Substitutions in a minibinder against an antibiotic biosynthesis monooxygenase

The surface that the binder covered on this target, an antibiotic biosynthesis monooxygenase from Pseudonocardiales, was mostly helical. It mixed nonpolar and charged side chains, with smaller contributions from a strand and a loop. The binder, a 64-residue minibinder, met it with beta strands and loops. All structures and outcomes described here were computed, so experiments might show different effects on binding.

Target sequence: MLLVCRFSVSPDDVPRFTDRAARALELLAAQPGCRGGEAGRAIEAPEQWVLTVRFDSVDAYRRALGPFPVREHVHPLLAEADTSTESTHETLLSVTPGGSAARHPSLLT

Starting binder sequence: SMVVYYEAPGNPLPEAEAIARLYERRISEAPAMYIFEVEFEGRRYRVRVYRIPGMLSVLVQRLN

Co-folded model of the target and the binder:
């Protein structure tokens, strides 16, 4: 499962946003079934940011949202995400370096 | 789907669900982040609403 959240971050807010994103990523990555994540900024549009987090399943994502530190530090950040596009996705394909594409079954069919 | 939380870990707030149901319309119409205060059974509460991917997160805190 892929969480992909998009943000518009003004230059004056970058230090605060970066600290909040780092804490959110650390808290989520400590949860069972989280496989890590990144925060990035669009190279050609530097106010456009993305937060990505990988989970074993939608259920792993939902369980990761429950602990008190996640509720206090992550929910407010995720609420700031742009809602014009979907943020939650099934992982249907994955590749590790030097490997072949692995296909994953869909739960939506 | 609304998920109701209480603020203090390990210290349940049994009225949190009742408050969330009582104000369900206001909560469901809330913007991405919305904070309001209510009186319920003689006590004051802060309700924090966050619209996050895949859920509506509702945190209830007793103030007095």
């Amino acid at each position: 499962m892929l969480l992909v959240c998009r943000f518009s971050v003004s230059p004056d807010d970058v230090p605060r946003f970066t600290d909040r994103a780092a804490r959110a990523l650390e808290l989520l990555a400590a949860q069972p079934g989280c496989r890590g994540g990144e925060a990035g900024r669009a190279i050609e549009a530097p106010e456009q940011w993305v937060l990505t987090v990988r989970f074993d399943s939608v259920d792993a994502y939902r369980r990761a949202l429950g602990p008190f530190p996640v509720r206090e530090h992550v929910h407010p950040l995720l609420a700031e995400a742009d809602t014009s596009t979907e943020s939650t996705h099934e992982t249907l394909l994955s590749v590790t370096p030097g490997g072949s594409a692995a296909r994953h079954p869909s739960l939506l069919t | 789907s609304m998920v109701v939380y209480y603020e203090a870990p390990g210290n349940p707030l049994p009225e949190a669900e009742a408050i969330a149901r009582l104000y369900e319309r206001r909560i469901s119409e809330a913007p991405a982040m919305y904070i309001f205060e209510v009186e319920f059974e003689g006590r004051r509460y802060r309700v924090r609403v966050y619209r996050i991917p895949g859920m509506l997160s509702v945190l209830v805190q007793r103030l007095n």

In the starting model, binder residues Tyr5, Tyr50, Ile52 and Ser57 gathered around the target's His75, with the serine forming a hydrogen bond to it. Binder Arg48 made a salt bridge with target Glu72, binder Met55 rested on target Leu65, and binder Leu59 lay against target Arg71. Each mutant was compared with the parent sequence, meaning the best design up to that point.

The substitution P53I was predicted to weaken binding greatly. Pro53, in a binder loop, had nestled against the target's Leu3 and Ser87 and made a backbone hydrogen bond to its Tyr61. With isoleucine there, the binder could not be placed reliably. Proline restricts the backbone, so the loop may have depended on it for its shape.

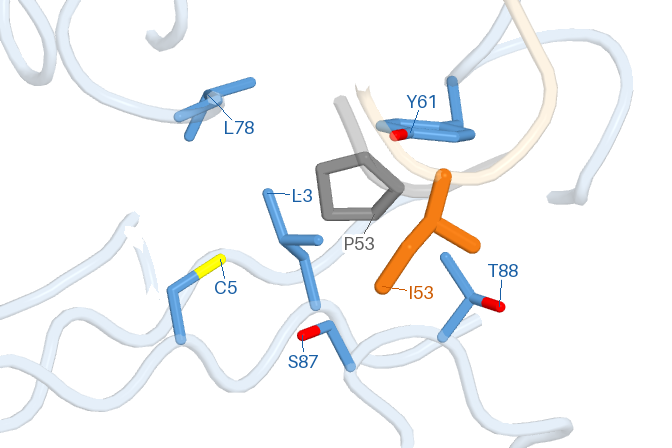
The P53I site with target Leu3, Tyr61, Ser87 and their neighbours, showing the old side chain in gray, the new one in orange and the target's residues in blue. Only one of the repeated predictions is pictured each time, with dashes for its possible hydrogen bonds; the text goes by what most predictions agree on, which may be fewer bonds.

The double mutant A32F/Y50L was inferior by the score. On the binder's third strand, Leu50 still met target His75, Pro76 and Ala79, as the tyrosine had, while Phe32 found no lasting partner in a loop where alanine had grazed target Ala79. Elsewhere, binder Arg48 lost its salt bridge and Ile52 parted from target Leu65. The smaller leucine may have seated the strand differently, though the two substitutions were not separated.

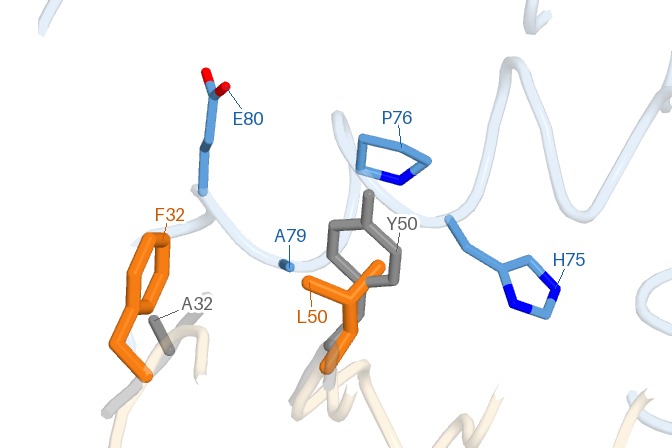
Y50L and A32F shown with target His75, Pro76, Ala79 and Glu80.

With Y50Q/R51K, predicted affinity fell sharply, and no dependable model of the complex emerged. Glutamine put a flexible polar side chain where an aromatic ring had covered target His75, Pro76 and Ala79. That seems a likelier cause than the conservative exchange at binder Arg51, which had only skimmed target Leu78 and Ala79, but either could have contributed.

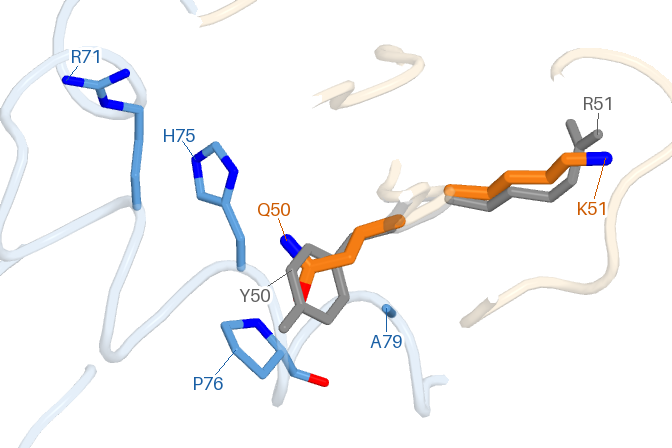
Y50Q and R51K beside target Arg71, His75, Pro76 and Ala79.

G54L was predicted to strengthen binding. Binder Gly54, next to the loop proline, had made no persistent contact, whereas leucine reached the target's Tyr61 and Thr88. Covering an aromatic ring and a threonine with a nonpolar side chain probably outweighed the accompanying loss of contact between binder Ile52 and target Leu65. This mutant became the parent sequence.

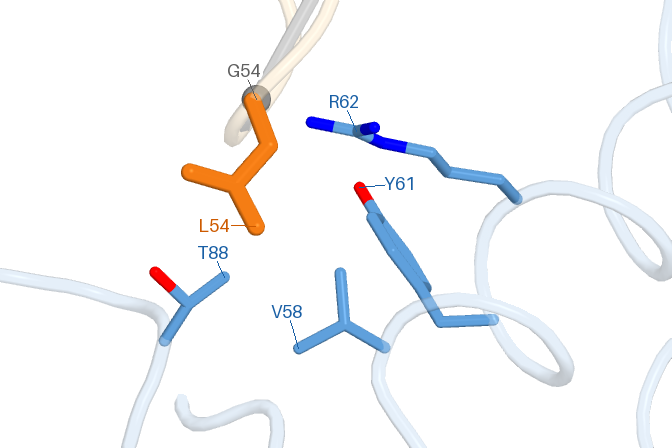
G54L among target Val58, Tyr61, Arg62 and Thr88.

Against that parent, Y5Q/R48H/S57I was far inferior by the score. Tyr5, on the binder's first strand, had lain across target Gly66, Arg71 and His75, and glutamine kept only the arginine. His48 did not replace the salt bridge to target Glu72. On the fourth strand, Ile57 still touched target His75 but had no hydroxyl for the hydrogen bond. With these losses arriving together, none could be singled out.

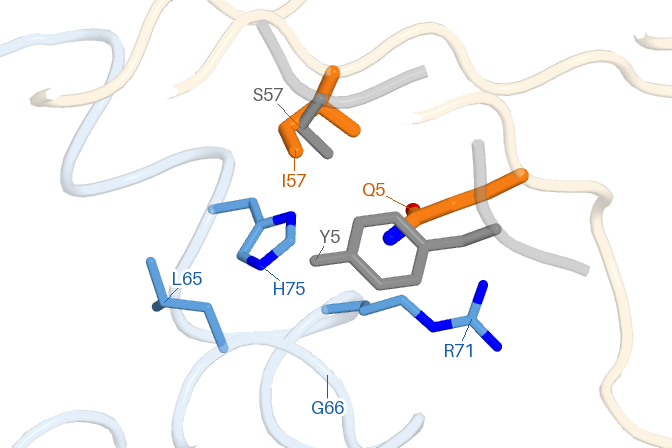
Y5Q and S57I with target Leu65, Gly66, Arg71 and His75.

M33K left predicted affinity essentially unchanged. The methionine, on the binder's second strand, had not engaged the target in any sustained way. Lysine formed a salt bridge with target Glu80 but also came near the positive charge of target Arg20, so attraction and repulsion may have cancelled. The parent sequence stayed as it was.

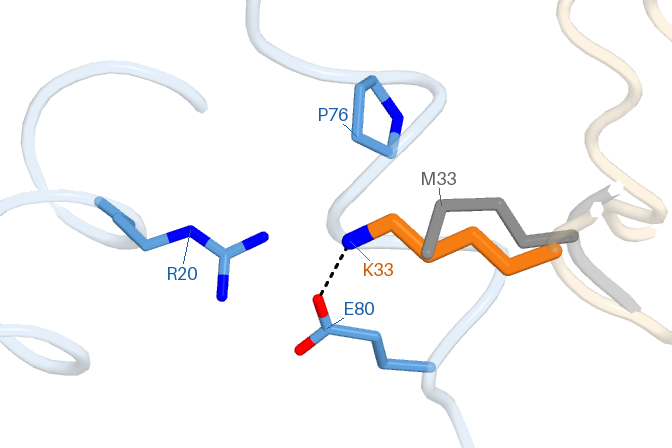
M33K near target Arg20, Pro76 and Glu80.

Predicted affinity fell steeply with P53T. The threonine preserved the backbone hydrogen bond to target Tyr61, but it leaned on target Thr88 instead of Leu3 and Ser87. That hydrogen bond was apparently not enough. As with isoleucine, a beta-branched residue seemed unable to reproduce the fit or the backbone restraint of the proline ring.

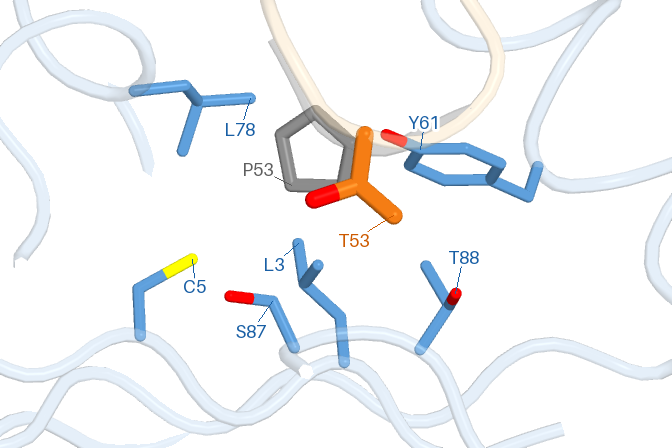
P53T with target residues including Leu3, Tyr61, Ser87 and Thr88.

The mutant R26E was about level with the parent sequence by the score and was not kept. Position 26 lay in the binder's helix, where neither arginine nor glutamate held a contact with the target, which probably explains why reversing the charge mattered so little.

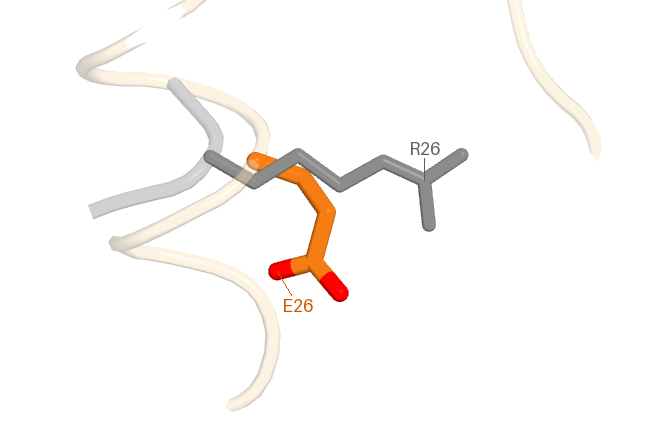
R26E on the binder, with no target residue close enough to be drawn.

E7D/R48Q/I52M was predicted to weaken binding. The shorter Asp7 gave up a faint contact with target Phe68, and neutral Gln48 lost the pairing with target Glu72. Met52 retained target His75 and Leu78 but not Ala79. Binder Val4 and Tyr6 now met target Arg71, while binder Pro9 left Phe68 and Leu54 left target Tyr61, suggesting a broader shift in how the binder sat.

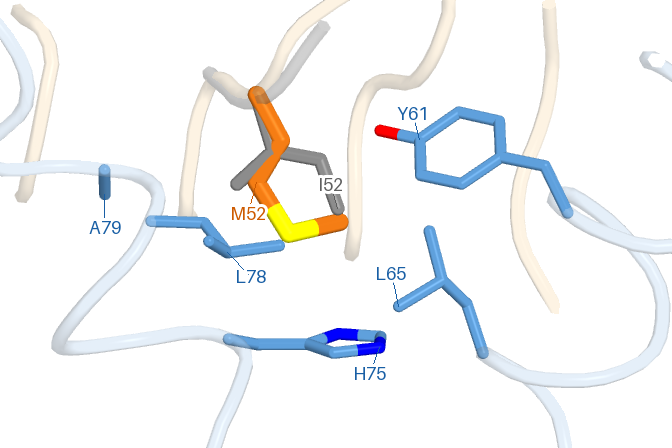
I52M amid target Tyr61, Leu65, His75, Leu78 and Ala79.

For Y5S/R51W/I52M, predicted affinity fell a long way. The binding geometry was too uncertain for new contacts to be read. Serine removed the ring that had covered target Gly66, Arg71 and His75, tryptophan added bulk beside target Leu78 and Ala79, and methionine replaced a compact branched side chain with a flexible one. Any of these could have disturbed the fit.

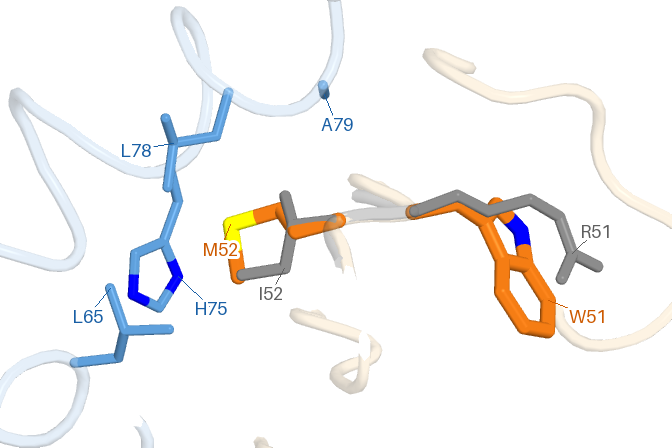
I52M and R51W with target Leu65, His75, Leu78 and Ala79.

E7F/P53L was also far inferior by the score, and it yielded no trustworthy placement on the target. Binder Glu7 had only brushed target Phe68, whereas Pro53 had been seated against target Leu3 and Ser87. Given the isoleucine and threonine results, loss of the proline was a plausible cause, although the phenylalanine was not tested alone.

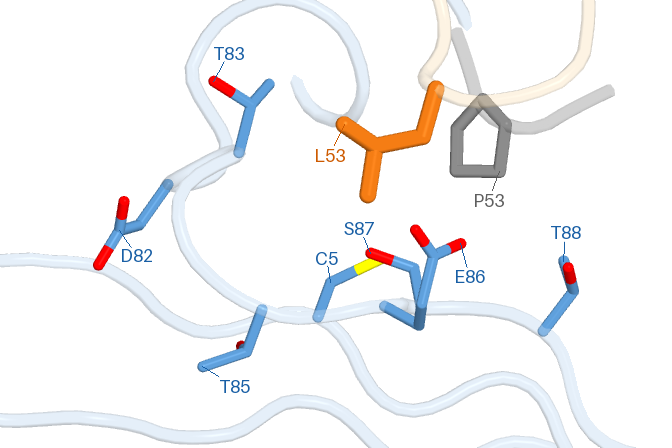
P53L laid onto the earlier design's pose, with target residues including Cys5, Glu86, Ser87 and Thr88.

Y50W lowered predicted affinity. Tryptophan covered the same target residues as tyrosine, namely His75, Pro76 and Ala79, and binder Met55 gained a contact with target Arg62. However, the salt bridge from binder Arg48 to target Glu72 disappeared, just as in the mutant carrying Leu50. Tyrosine may have had the size and shape to fill this site while leaving the nearby arginine in position.

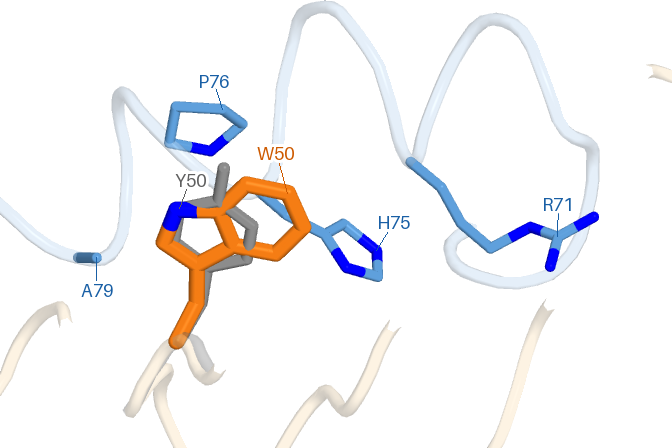
Y50W against target Arg71, His75, Pro76 and Ala79.

The triple mutant E7R/I52T/L54F was predicted to weaken binding severely. Its position on the target was unresolved, so contacts could not explain the result. Threonine brought a smaller, more polar side chain to the site formed by target His75, Leu78 and Ala79. At the same time, binder position 7 reversed its charge, and a rigid ring replaced the leucine that had fitted against target Tyr61 and Thr88.

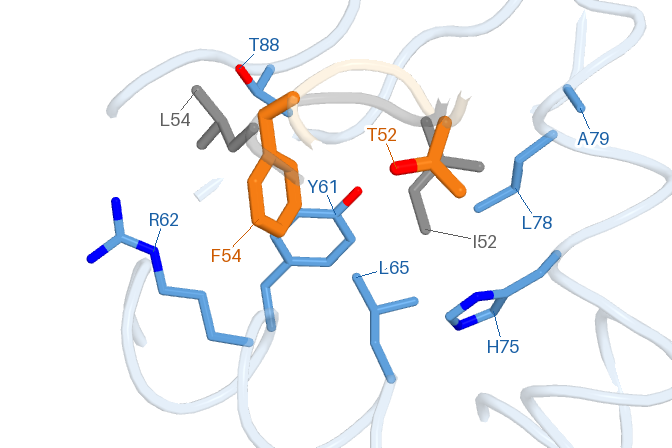
L54F and I52T with target residues including Tyr61, His75, Leu78, Ala79 and Thr88.

S57Y brought a large fall in predicted affinity and left no convincing bound arrangement. The binder's serine had sat against target His75 and hydrogen bonded to it. Tyrosine also has a hydroxyl, but carries it much farther from the backbone on a bulky ring. Together with the earlier mutant containing Ile57, this suggested that a small polar residue suited the position.

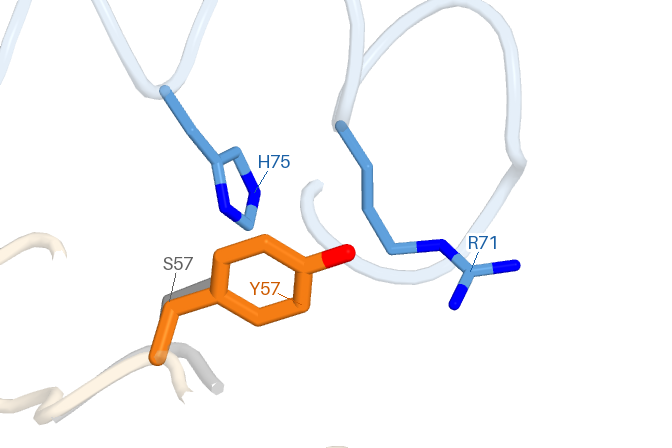
S57Y next to target Arg71 and His75.

P9D/M33K was superior by the score and became the parent sequence, with Leu54 retained. In a binder loop, Asp9 made only a glancing contact with target Phe68, on which proline had rested. Lys33 again paired with target Glu80 close to Arg20, and binder Ile52 regained target Leu65. Since M33K alone had been neutral, the gain presumably involved Asp9 or the combination, but the contacts gave no clear mechanism.

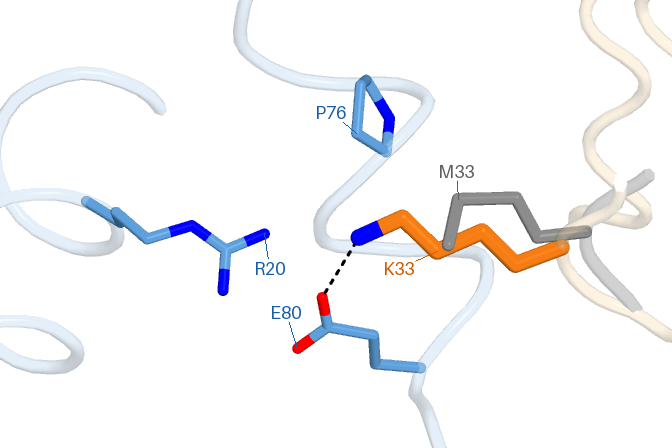
The M33K substitution of this mutant with target Arg20, Pro76 and Glu80.

With A8G/D9P/E15I, predicted affinity rose, and all three substitutions were carried forward. Binder Ala8 had lightly touched target Phe68 and Glu72, but Gly8, the restored Pro9 and the helical Ile15 all lacked stable target contacts. Instead, neighbouring binder Glu7 settled against target Phe68 and Arg71 and formed a salt bridge with the arginine. Binder Ser57 lost its packing against target His75 but kept the hydrogen bond. Glycine followed by proline may have reshaped the loop to bring Glu7 into place, although no mutant isolated that effect.

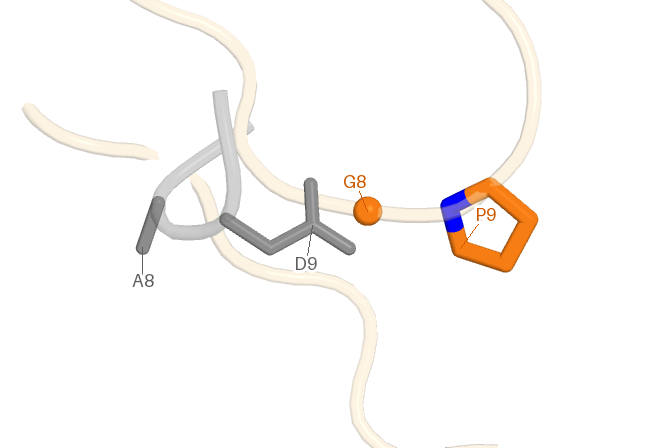
A8G and D9P with the old binder laid onto the new pose and no target residue near enough to be drawn.

Y5D/E7Y/R51L was predicted to weaken binding greatly. Asp5 formed a salt bridge with target Arg71 but surrendered the tyrosine's contacts with Gly66 and His75. Tyr7 kept target Phe68 while losing Arg71, and Leu51 only grazed target Ala79. Binder Ser57 regained its packing against His75, but Lys33 lost contacts with target Pro76 and Ala79, and Leu59 left Arg71. Exchanging the aromatic and acidic residues along the first strand thus preserved a salt bridge, apparently at the cost of the packing around it.

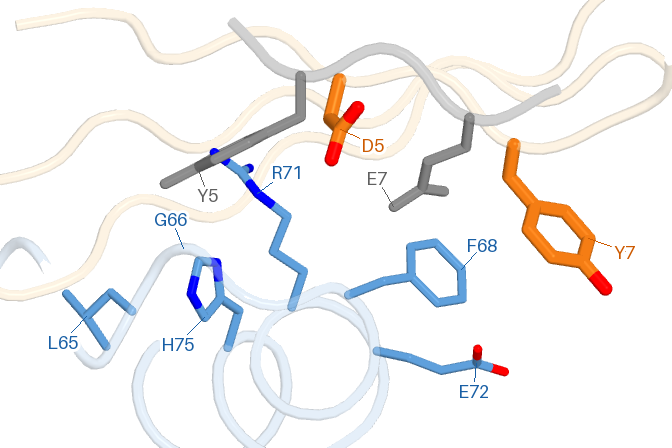
Y5D and E7Y with target Leu65, Gly66, Phe68, Arg71, Glu72 and His75.

The best design of the series was therefore the one differing from the start by A8G/E15I/M33K/G54L, with position 9 back at proline. It was far superior to the starting binder by the score, and its interface was predicted with confidence.

Final binder sequence: SMVVYYEGPGNPLPIAEAIARLYERRISEAPAKYIFEVEFEGRRYRVRVYRIPLMLSVLVQRLN

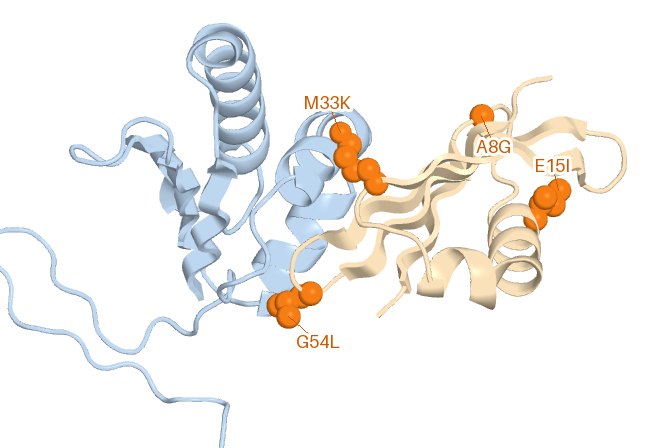
The whole final complex, with the target in pale blue, the binder in pale orange and the side chains that differ from the start as orange spheres.

Taken together, the predictions favored a binder that surrounded target His75 with tyrosines at positions 5 and 50, a branched nonpolar isoleucine at 52 and a small hydrogen-bonding serine at 57. In the adjoining binder loop, they favored proline at 53 and leucine at 54, facing target Leu3, Tyr61, Ser87 and Thr88. Single substitutions supported the preferences at 50, 53, 54 and 57, whereas those at 5 and 52 rested on combined changes.

Around this core, the preferred model paired binder Arg48 with target Glu72 and binder Glu7 with target Arg71, the latter possibly helped by the neighbouring glycine and proline. Binder Lys33 reached target Glu80 but offered no predicted gain alone, perhaps because target Arg20 lay close by. The predictions argued against replacing the binder's Pro53, enlarging Ser57, making Tyr50 larger or smaller, removing the charge of Arg48, or putting polar side chains where Tyr5 and Ile52 covered the target.